User: The target is a putative restriction endonuclease domain-containing protein from Cyanobacteriota.

Target sequence: MIQAQAEPKLYSFDEFISWYPENSQVRYELHDGVIIEMPKPKGKHSNLTGALIEQLLIIIRQMGKGGIWTIPRESIVKPKRQQSGYEPDIIVLNQEVLGAEPRWESESIIQNPDSVKLIVEVVSTNWRDDYYNKLQVRPVAN

Starting nanobody, numbered sequentially along the chain: QVQLVESGGGLVQVGGSLRLSCVVSGSLFRYEAVGWYRQAPGKRREMVADIFSTGRTDYAGSVKGRFTISRDNAKKTSYLQMNNVKPEDTGVYYCRLKGRKVYWGQGTQVTVSS

Here is the predicted structure of the unmutated complex.
Amino acid sequence: MIQAQAEPKLYSFDEFISWYPENSQVRYELHDGVIIEMPKPKGKHSNLTGALIEQLLIIIRQMGKGGIWTIPRESIVKPKRQQSGYEPDIIVLNQEVLGAEPRWESESIIQNPDSVKLIVEVVSTNWRDDYYNKLQVRPVAN
Amino acid sequence: QVQLVESGGGLVQVGGSLRLSCVVSGSLFRYEAVGWYRQAPGKRREMVADIFSTGRTDYAGSVKGRFTISRDNAKKTSYLQMNNVKPEDTGVYYCRLKGRKVYWGQGTQVTVSS
């Protein structure tokens, strides 16, 4: 195709959440208003992510934070920029402050930096795409 | 618990107007999209109109220009104004609230008579 398509519809974060299919088998992120389909991770990436989670849980327990700091399976991070939303590979949350997250219980949405102890992105062999996604997934600290 | 209560359905003559309301409770409402779907006997439920938290609207082609969806976040209510109704608009109209999860109302019957 030689000519560019019409510009895509830009989505706000809340439009993206409402658009996101329930029980989707495909993961999506929002990058500056553009909805991006995330590739399925390969087994090597999944194994590395799992091994990292195990080590993080051991460290969390050694720090006396077992049962307080948690690694949930699913979350969407809403940074201060209103047209972006990310699903990190690993996120460590402080359960003590999740009650202040207005959309955590019903929607698994994290928007307050105080809730987040750590975000880890697992780099794959497709480093260029992962590198750009990693740069855009960082939560904005207040 | 999230509850959606539709009202305003009933009998309307062809070419007439009807206004449906959906009152939402148990949700923040202001972040979610709210919409109206309809189902005629023997057919699948189809989208009629959606309005996002931002006020952006989408309409099914068959109702565009005749129906208008709106929302009042303070009252946690959505309205569907149905003008110039046609026999094919007959069906049960369901309110739908969509954030990460989807919730449905019980529906309200709209019957268009000639």
């Amino acid at each position: 195709m030689i000519q560019a398509q019409a510009e895509p519809k830009l989505y706000s974060f809340d439009e993206f959440i409402s658009w996101y299919p329930e029980n989707s088998q495909v993961r999506y992120e929002l990058h500056d208003g553009v909805i991006i389909e995330m590739p399925k991770p390969k087994g090597k990436h999944s194994n590395l992510t799992g091994a990292l989670i195990e080590q993080l849980l051991i460290i969390i327990r050694q720090m006396g934070k077992g049962g307080i700091w948690t690694i949930p399976r699913e979350s969407i991070v809403k940074p201060k920029r209103q047209q972006s939303g990310y699903e990190p590979d690993i996120i460590v949350l402080n359960q003590e402050v999740l009650g202040a997250e207005p959309r955590w219980e019903s929607e698994s949405i994290i928007q307050n930096p105080d809730s987040v102890k750590l975000i880890v992105e697992v780099v794959s062999t497709n480093w260029r795409d992962d590198y750009y996604n990693k740069l855009q997934v960082r939560p904005v600290a207040n | 618990q999230v509850q959606l209560v539709e009202s305003g359905g009933g009998l309307v003559q062809v070419g007439g107007s009807l206004r449906l309301s959906c009152v939402v409770s148990g949700s923040l409402f202001r972040y979610e999209a709210v919409g109206w779907y309809r189902q005629a006997p023997g057919k699948r439920r189809e989208m009629v109109a959606d309005i996002f938290s931002t006020g952006r609207t989408d309409y099914a082609g068959s109702v565009k220009g005749r129906f208008t969806i709106s929302r009042d976040n303070a009252k946690k209510t959505s309205y569907l104004q149905m003008n110039n109704v046609k026999p094919e608009d007959t069906g049960v109209y369901y309110c739908r609230l969509k954030g990460r999860k989807v919730y449905w109302g019980q529906g309200t019957q709209v019957t268009v008579s000639s």

Model: Every structure and every statement about binding here comes from computation rather than experiment.

User: What does Ser53Gln do to the nanobody?

Model: It is expected to reduce affinity sharply. Ser53, in CDR2, only grazes the target's Asp14, and with glutamine the nanobody has no reliable predicted placement on the target. A residue that makes little contact can still occupy a tight space, so the longer side chain may simply not fit. The starting design remains the current lead.

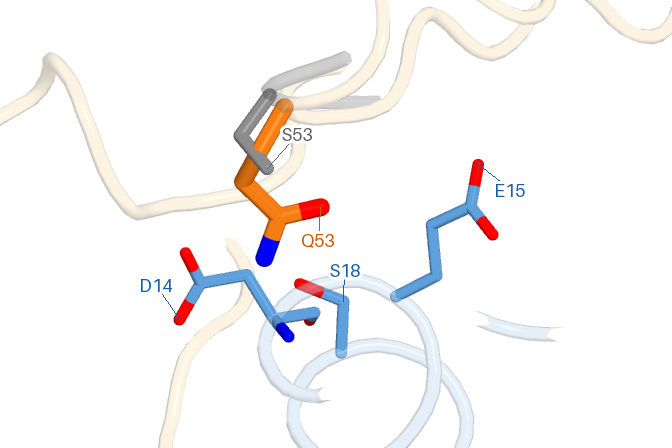
Ser53Gln laid onto the earlier design's pose near target Asp14, Glu15 and Ser18, with the old side chain gray, the new one orange and target residues blue. The close-ups each come from a single predicted structure, whose polar contacts are dashed; the text follows the consensus of the predictions, so the two can differ.

User: How about Ala33Ile, in CDR1?

Model: This is also expected to reduce affinity greatly. Ala33 hydrogen-bonds through its backbone to Ser18, on a target helix, while the mutant's position is uncertain. Isoleucine has the same backbone groups, but its branched bulk could prevent the close approach that the bond requires.

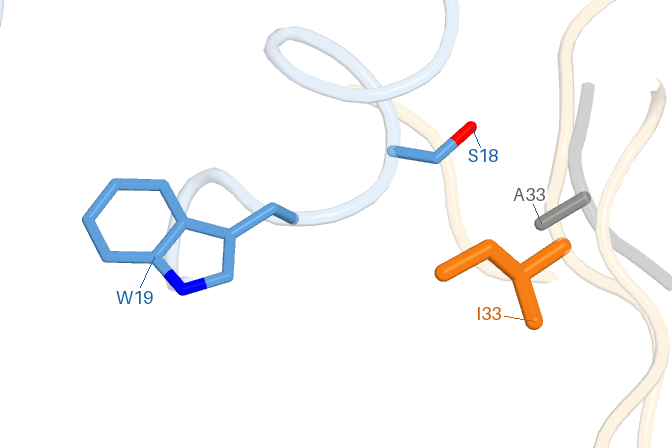
Ala33Ile with target Ser18 and Trp19.

User: And Phe52Val?

Model: Phe52Val is expected to reduce affinity, though less severely than the previous mutations. The CDR2 phenylalanine rests against the target's Glu15 and Ser18, and no dependable binding arrangement emerges with valine. A small branched side chain probably cannot cover the helix surface as a flat ring does.

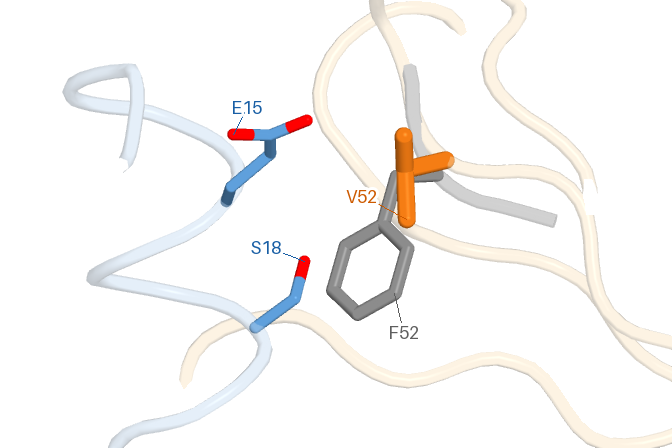
Phe52Val with target Glu15 and Ser18.

User: What happens with Arg56Gln?

Model: The mutation is expected to reduce affinity by a wide margin. Arg56, in CDR2, forms a salt bridge with the target's Glu15, hydrogen-bonds to the backbone of Leu10, and lies against both Glu15 and Lys9. The mutant cannot be placed with any certainty. Glutamine would remove the repulsion from positively charged Lys9, but the salt bridge and arginine's reach seem to matter more.

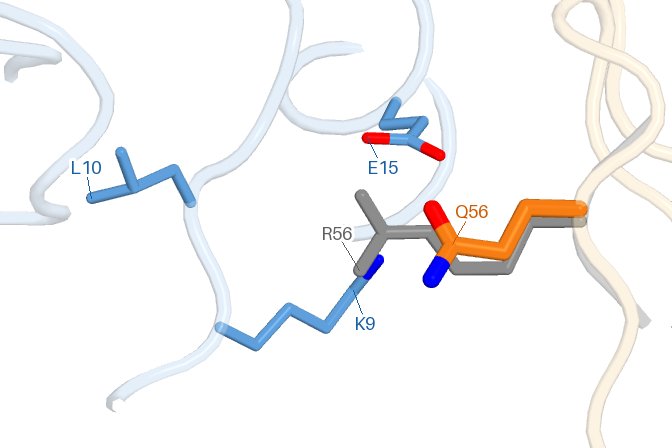
Arg56Gln with target Lys9, Leu10 and Glu15.

User: What about an aromatic residue at 53, Ser53Tyr?

Model: Like glutamine, tyrosine is expected to reduce affinity heavily. Serine's light contact with the target's Asp14 gives way to an unresolved binding mode. Tyrosine retains a hydroxyl but carries it on a large ring, which again suggests a shortage of room.

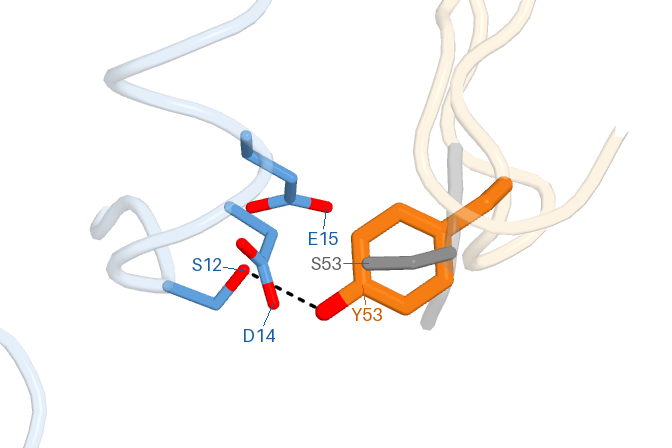
Ser53Tyr with target Ser12, Asp14 and Glu15.

User: How does Val102Ala, in CDR3, compare?

Model: It is expected to enhance affinity, and this mutant becomes the current lead. Both valine and alanine just brush the target's Glu22, so the differences appear elsewhere. The nanobody's Arg96 gains a salt bridge with Glu22, while its Lys98 loses hydrogen bonds to the backbones of target Ile17 and Ser18 and stops pressing against Ser18. The smaller side chain may let CDR3 settle differently, although the contacts alone do not show why the exchange is favorable.

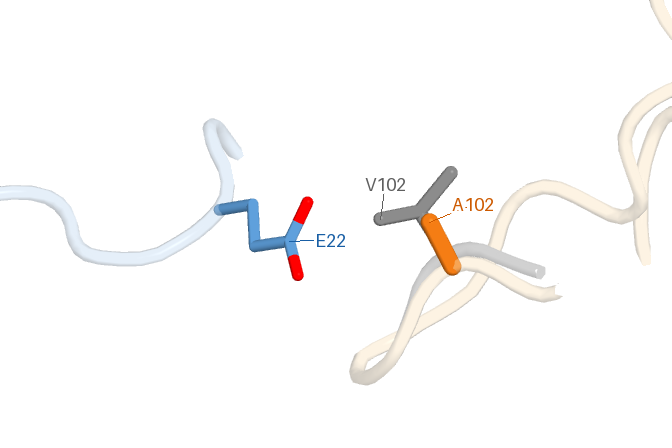
Val102Ala with target Glu22.

User: With Ala102 in place, what does Phe52Met do?

Model: It is expected to reduce affinity substantially. Phenylalanine lies against the target's Glu15 and Ser18, whereas the methionine mutant finds no convincing position. Methionine is hydrophobic and fairly large, but it is also flexible, so a rigid, flat shape may be what this spot needs.

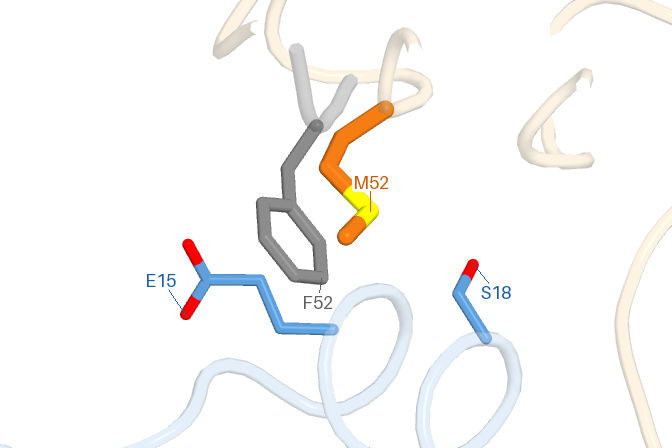
Phe52Met with target Glu15 and Ser18.

User: What is the outcome for Arg56His?

Model: Histidine here is expected to reduce affinity steeply. Arginine bridges to the target's Glu15 and reaches Lys9 and Leu10, but the prediction does not settle on a complex for the mutant. Histidine is shorter and mostly uncharged at neutral pH, so it probably shares glutamine's shortcomings.

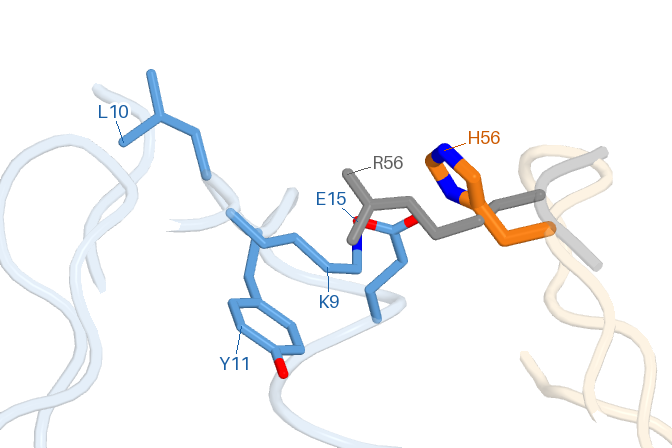
Arg56His with target Lys9, Leu10, Tyr11 and Glu15.

User: And Phe52Tyr, which adds a hydroxyl to the ring?

Model: Even that small change is expected to reduce affinity dramatically. The phenylalanine's fit against target Glu15 and Ser18 is replaced by an uncertain placement, so an aromatic ring alone is not enough. The hydroxyl may lack space or a hydrogen-bonding partner, though there are no trustworthy contacts to decide the matter.

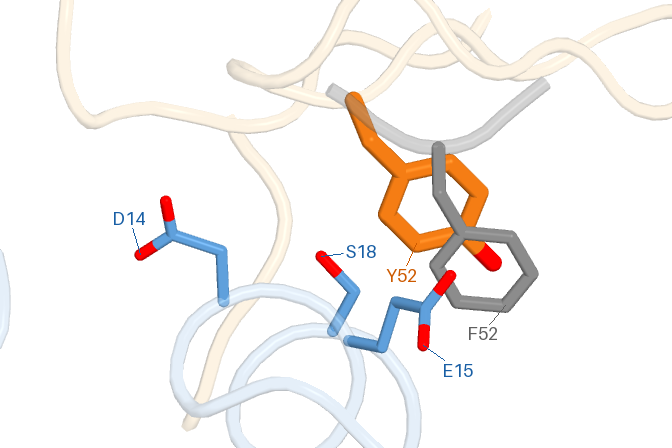
Phe52Tyr with target Asp14, Glu15 and Ser18.

User: Moving to CDR1, how does Tyr31Asn fare?

Model: It is expected to reduce affinity a great deal. Tyr31 leans against the target's Asp14 and Arg103, linking the helix to a loop, and with asparagine there is no well-defined complex. An aromatic ring offers a broad surface for an arginine side chain to lie against, which a short amide probably cannot replace.

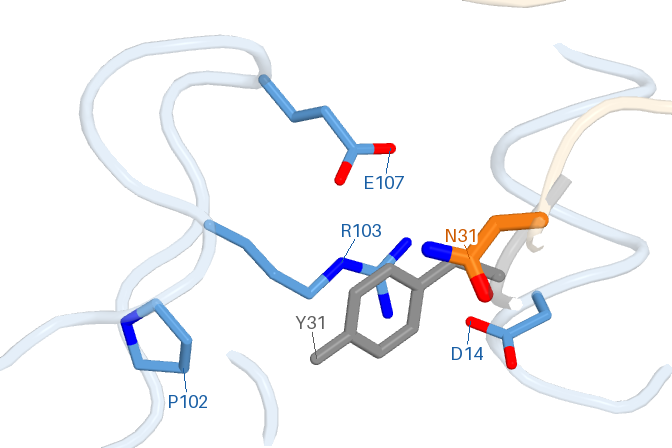
Tyr31Asn with target Asp14, Pro102, Arg103 and Glu107.

User: What about Ala33Phe?

Model: Phenylalanine at 33 is expected to reduce affinity drastically. Alanine makes its backbone hydrogen bond to the target's Ser18, while the mutant has no credible docking position. Together with the isoleucine result, this suggests that the position sits too close to the helix for a bulky side chain.

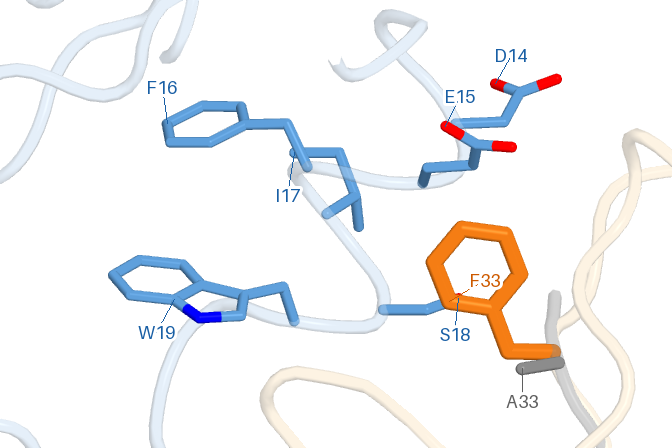
Ala33Phe laid onto the earlier design's pose, with target Asp14, Glu15, Phe16, Ile17, Ser18 and Trp19.

User: And at the neighboring position, Val34Ala?

Model: This mutation is expected to enhance affinity, so it joins Ala102 in the current lead. Neither valine nor alanine at this CDR1 position keeps up any contact with the target. Elsewhere, the nanobody's Lys98 comes back against target Ser18 and gains hydrogen bonds to the backbones of Ser18 and Tyr20. Meanwhile, Arg56 loses its bond to the target's Leu10 backbone, and Arg96 loses its salt bridge with Glu22. The effect is presumably indirect, perhaps a change in how the binding loops are supported.

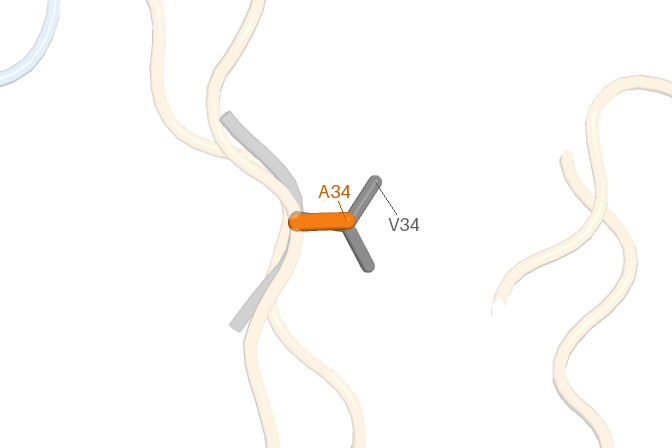
Val34Ala, with no target residue close enough to be drawn.

User: What does Glu32Asn do on that background?

Model: It is expected to enhance affinity, and the current lead now carries Asn32, Ala34 and Ala102. Glu32, in CDR1, places a negative charge near the target's Glu107. Neutral asparagine removes that pairing and makes only light contact with Ser18, Arg103 and Glu107. The nanobody's Leu28 also comes to rest against target Ser106 and Glu107. A reasonable inference is that easing the repulsion lets CDR1 approach this target loop.

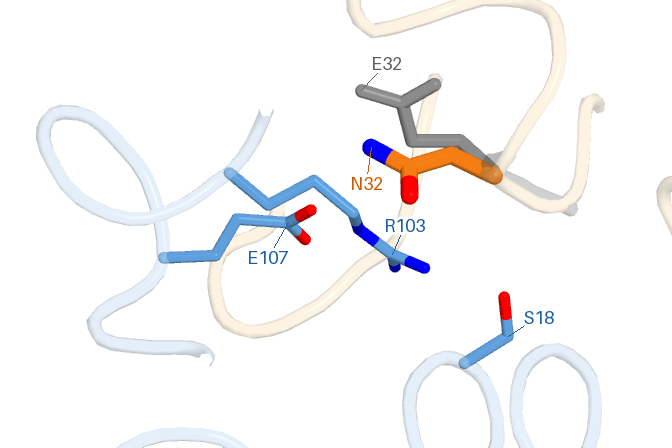
Glu32Asn with target Ser18, Arg103 and Glu107.

User: How about a positive charge at 53, with Ser53Arg?

Model: It is expected to reduce affinity severely. Serine only skims the target's Asp14, and although arginine could in principle pair with that aspartate, the mutant's binding mode is left undetermined. Neutral, aromatic and positive replacements all fare badly here, and all are larger than serine, which points to size as the likely problem.

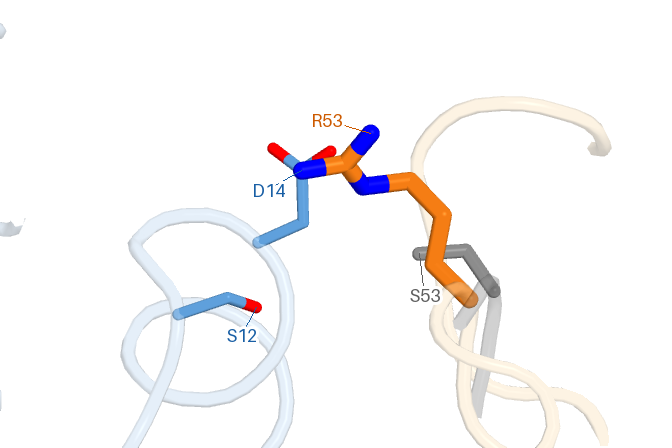
Ser53Arg laid onto the earlier design's pose, with target Ser12 and Asp14.

User: What comes of Arg30Lys?

Model: It is expected to leave affinity essentially unchanged, so the current lead keeps Arg30. Neither residue at this CDR1 position has a lasting contact with the target. The swap also preserves the positive charge, which probably leaves little for the interface to respond to.

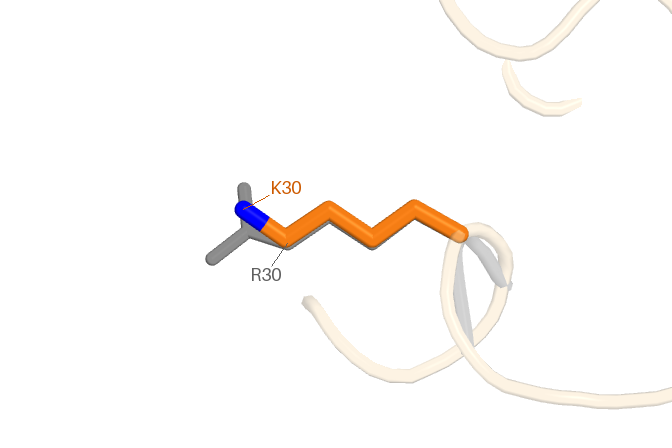
Arg30Lys, with no target residue near enough to be drawn.

User: And Gly99Lys, in CDR3?

Model: Lysine at 99 is expected to reduce affinity strongly. Gly99 sits lightly against the target's Ile17, Ser18, Tyr20 and Glu107, while the mutant cannot be positioned reliably. Glycine has only a hydrogen for a side chain and can adopt unusual backbone angles. Lysine may crowd the site or distort the loop, outweighing any attraction to Glu107.

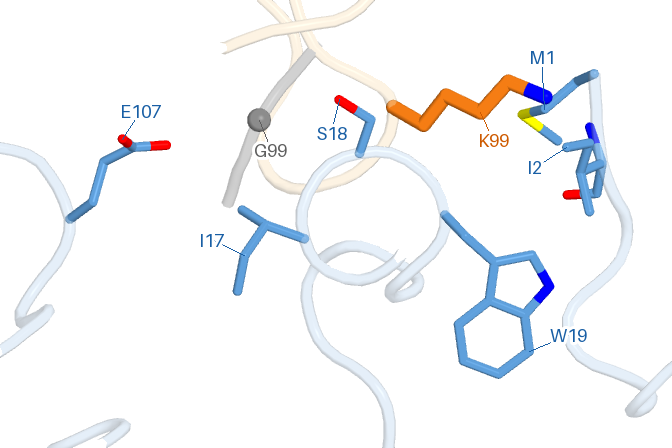
Gly99Lys laid onto the earlier design's pose, with target Met1, Ile2, Ile17, Ser18, Trp19 and Glu107.

User: What does Phe52Ile do?

Model: It is expected to reduce affinity very markedly. In the current lead Phe52 lies against the target's Glu15, and isoleucine keeps that contact. However, the nanobody's nearby Thr54 loses both its hydrogen bond and its close fit with Glu15. Phenylalanine's particular shape may therefore help hold CDR2 where its neighbors can engage the helix, an idea consistent with the valine, methionine and tyrosine results.

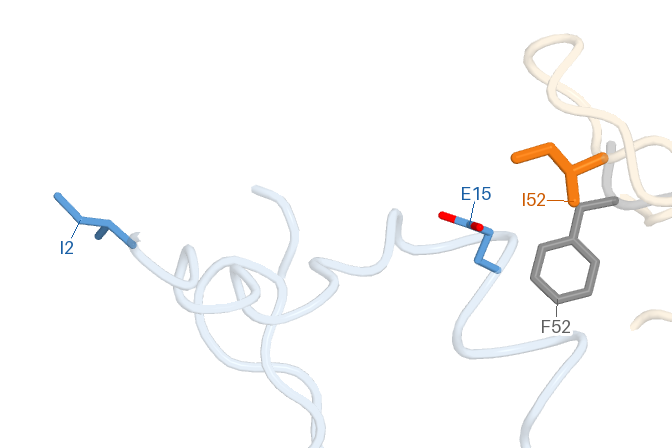
Phe52Ile with target Ile2 and Glu15.

User: Which design comes out best overall?

Model: The one combining Val102Ala, Val34Ala and Glu32Asn. Together these mutations are expected to enhance affinity greatly over the starting nanobody, although the modelled interface is only moderately certain.

Final sequence: QVQLVESGGGLVQVGGSLRLSCVVSGSLFRYNAAGWYRQAPGKRREMVADIFSTGRTDYAGSVKGRFTISRDNAKKTSYLQMNNVKPEDTGVYYCRLKGRKAYWGQGTQVTVSS

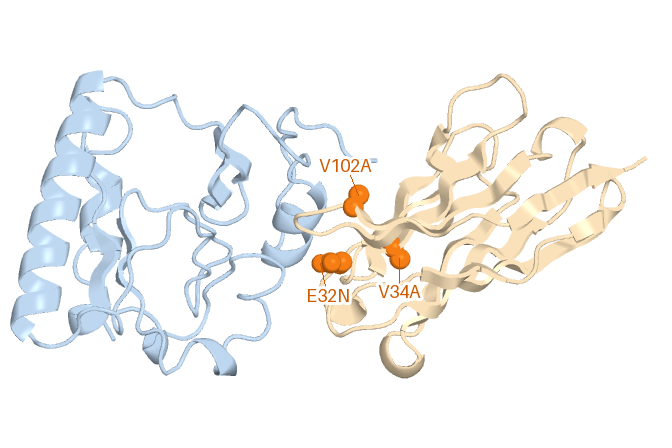
The whole final complex, with the target pale blue, the nanobody pale orange and the side chains that differ from the start as orange spheres.

User: So what does this target want from a binder?

Model: The predictions favor a close fit to the target helix carrying Glu15 and Ser18. The nanobody's CDR2 surrounds Glu15 with the ring of Phe52, a hydrogen bond from Thr54 and a salt bridge from Arg56. Phenylalanine is preferred over every alternative tried at 52, and position 56 appears to need a long, positive side chain despite the target's nearby Lys9. Target Ser18 is held by the backbone of Ala33 and by Lys98, which also bonds to the target's Tyr20 backbone.

Around that center, the nanobody's Tyr31 lies against target Arg103, and Leu28 against Ser106 and Glu107. Arg100 contacts target Ile17, Ile76 and Glu107, while the backbone of Ala102 bonds to Glu22. Leu28, Thr54, Lys98 and Arg100 are never mutated, so their importance rests on modelled contacts alone.

The predictions favor neutral asparagine over glutamate at nanobody position 32, near the target's Glu107, and alanine over valine at 34 and 102, probably for indirect reasons. They argue against trading the ring at 31 for a short amide, removing the charge at 56, or enlarging Ala33, Ser53 or Gly99, where small residues seem to let the binder sit close to the target.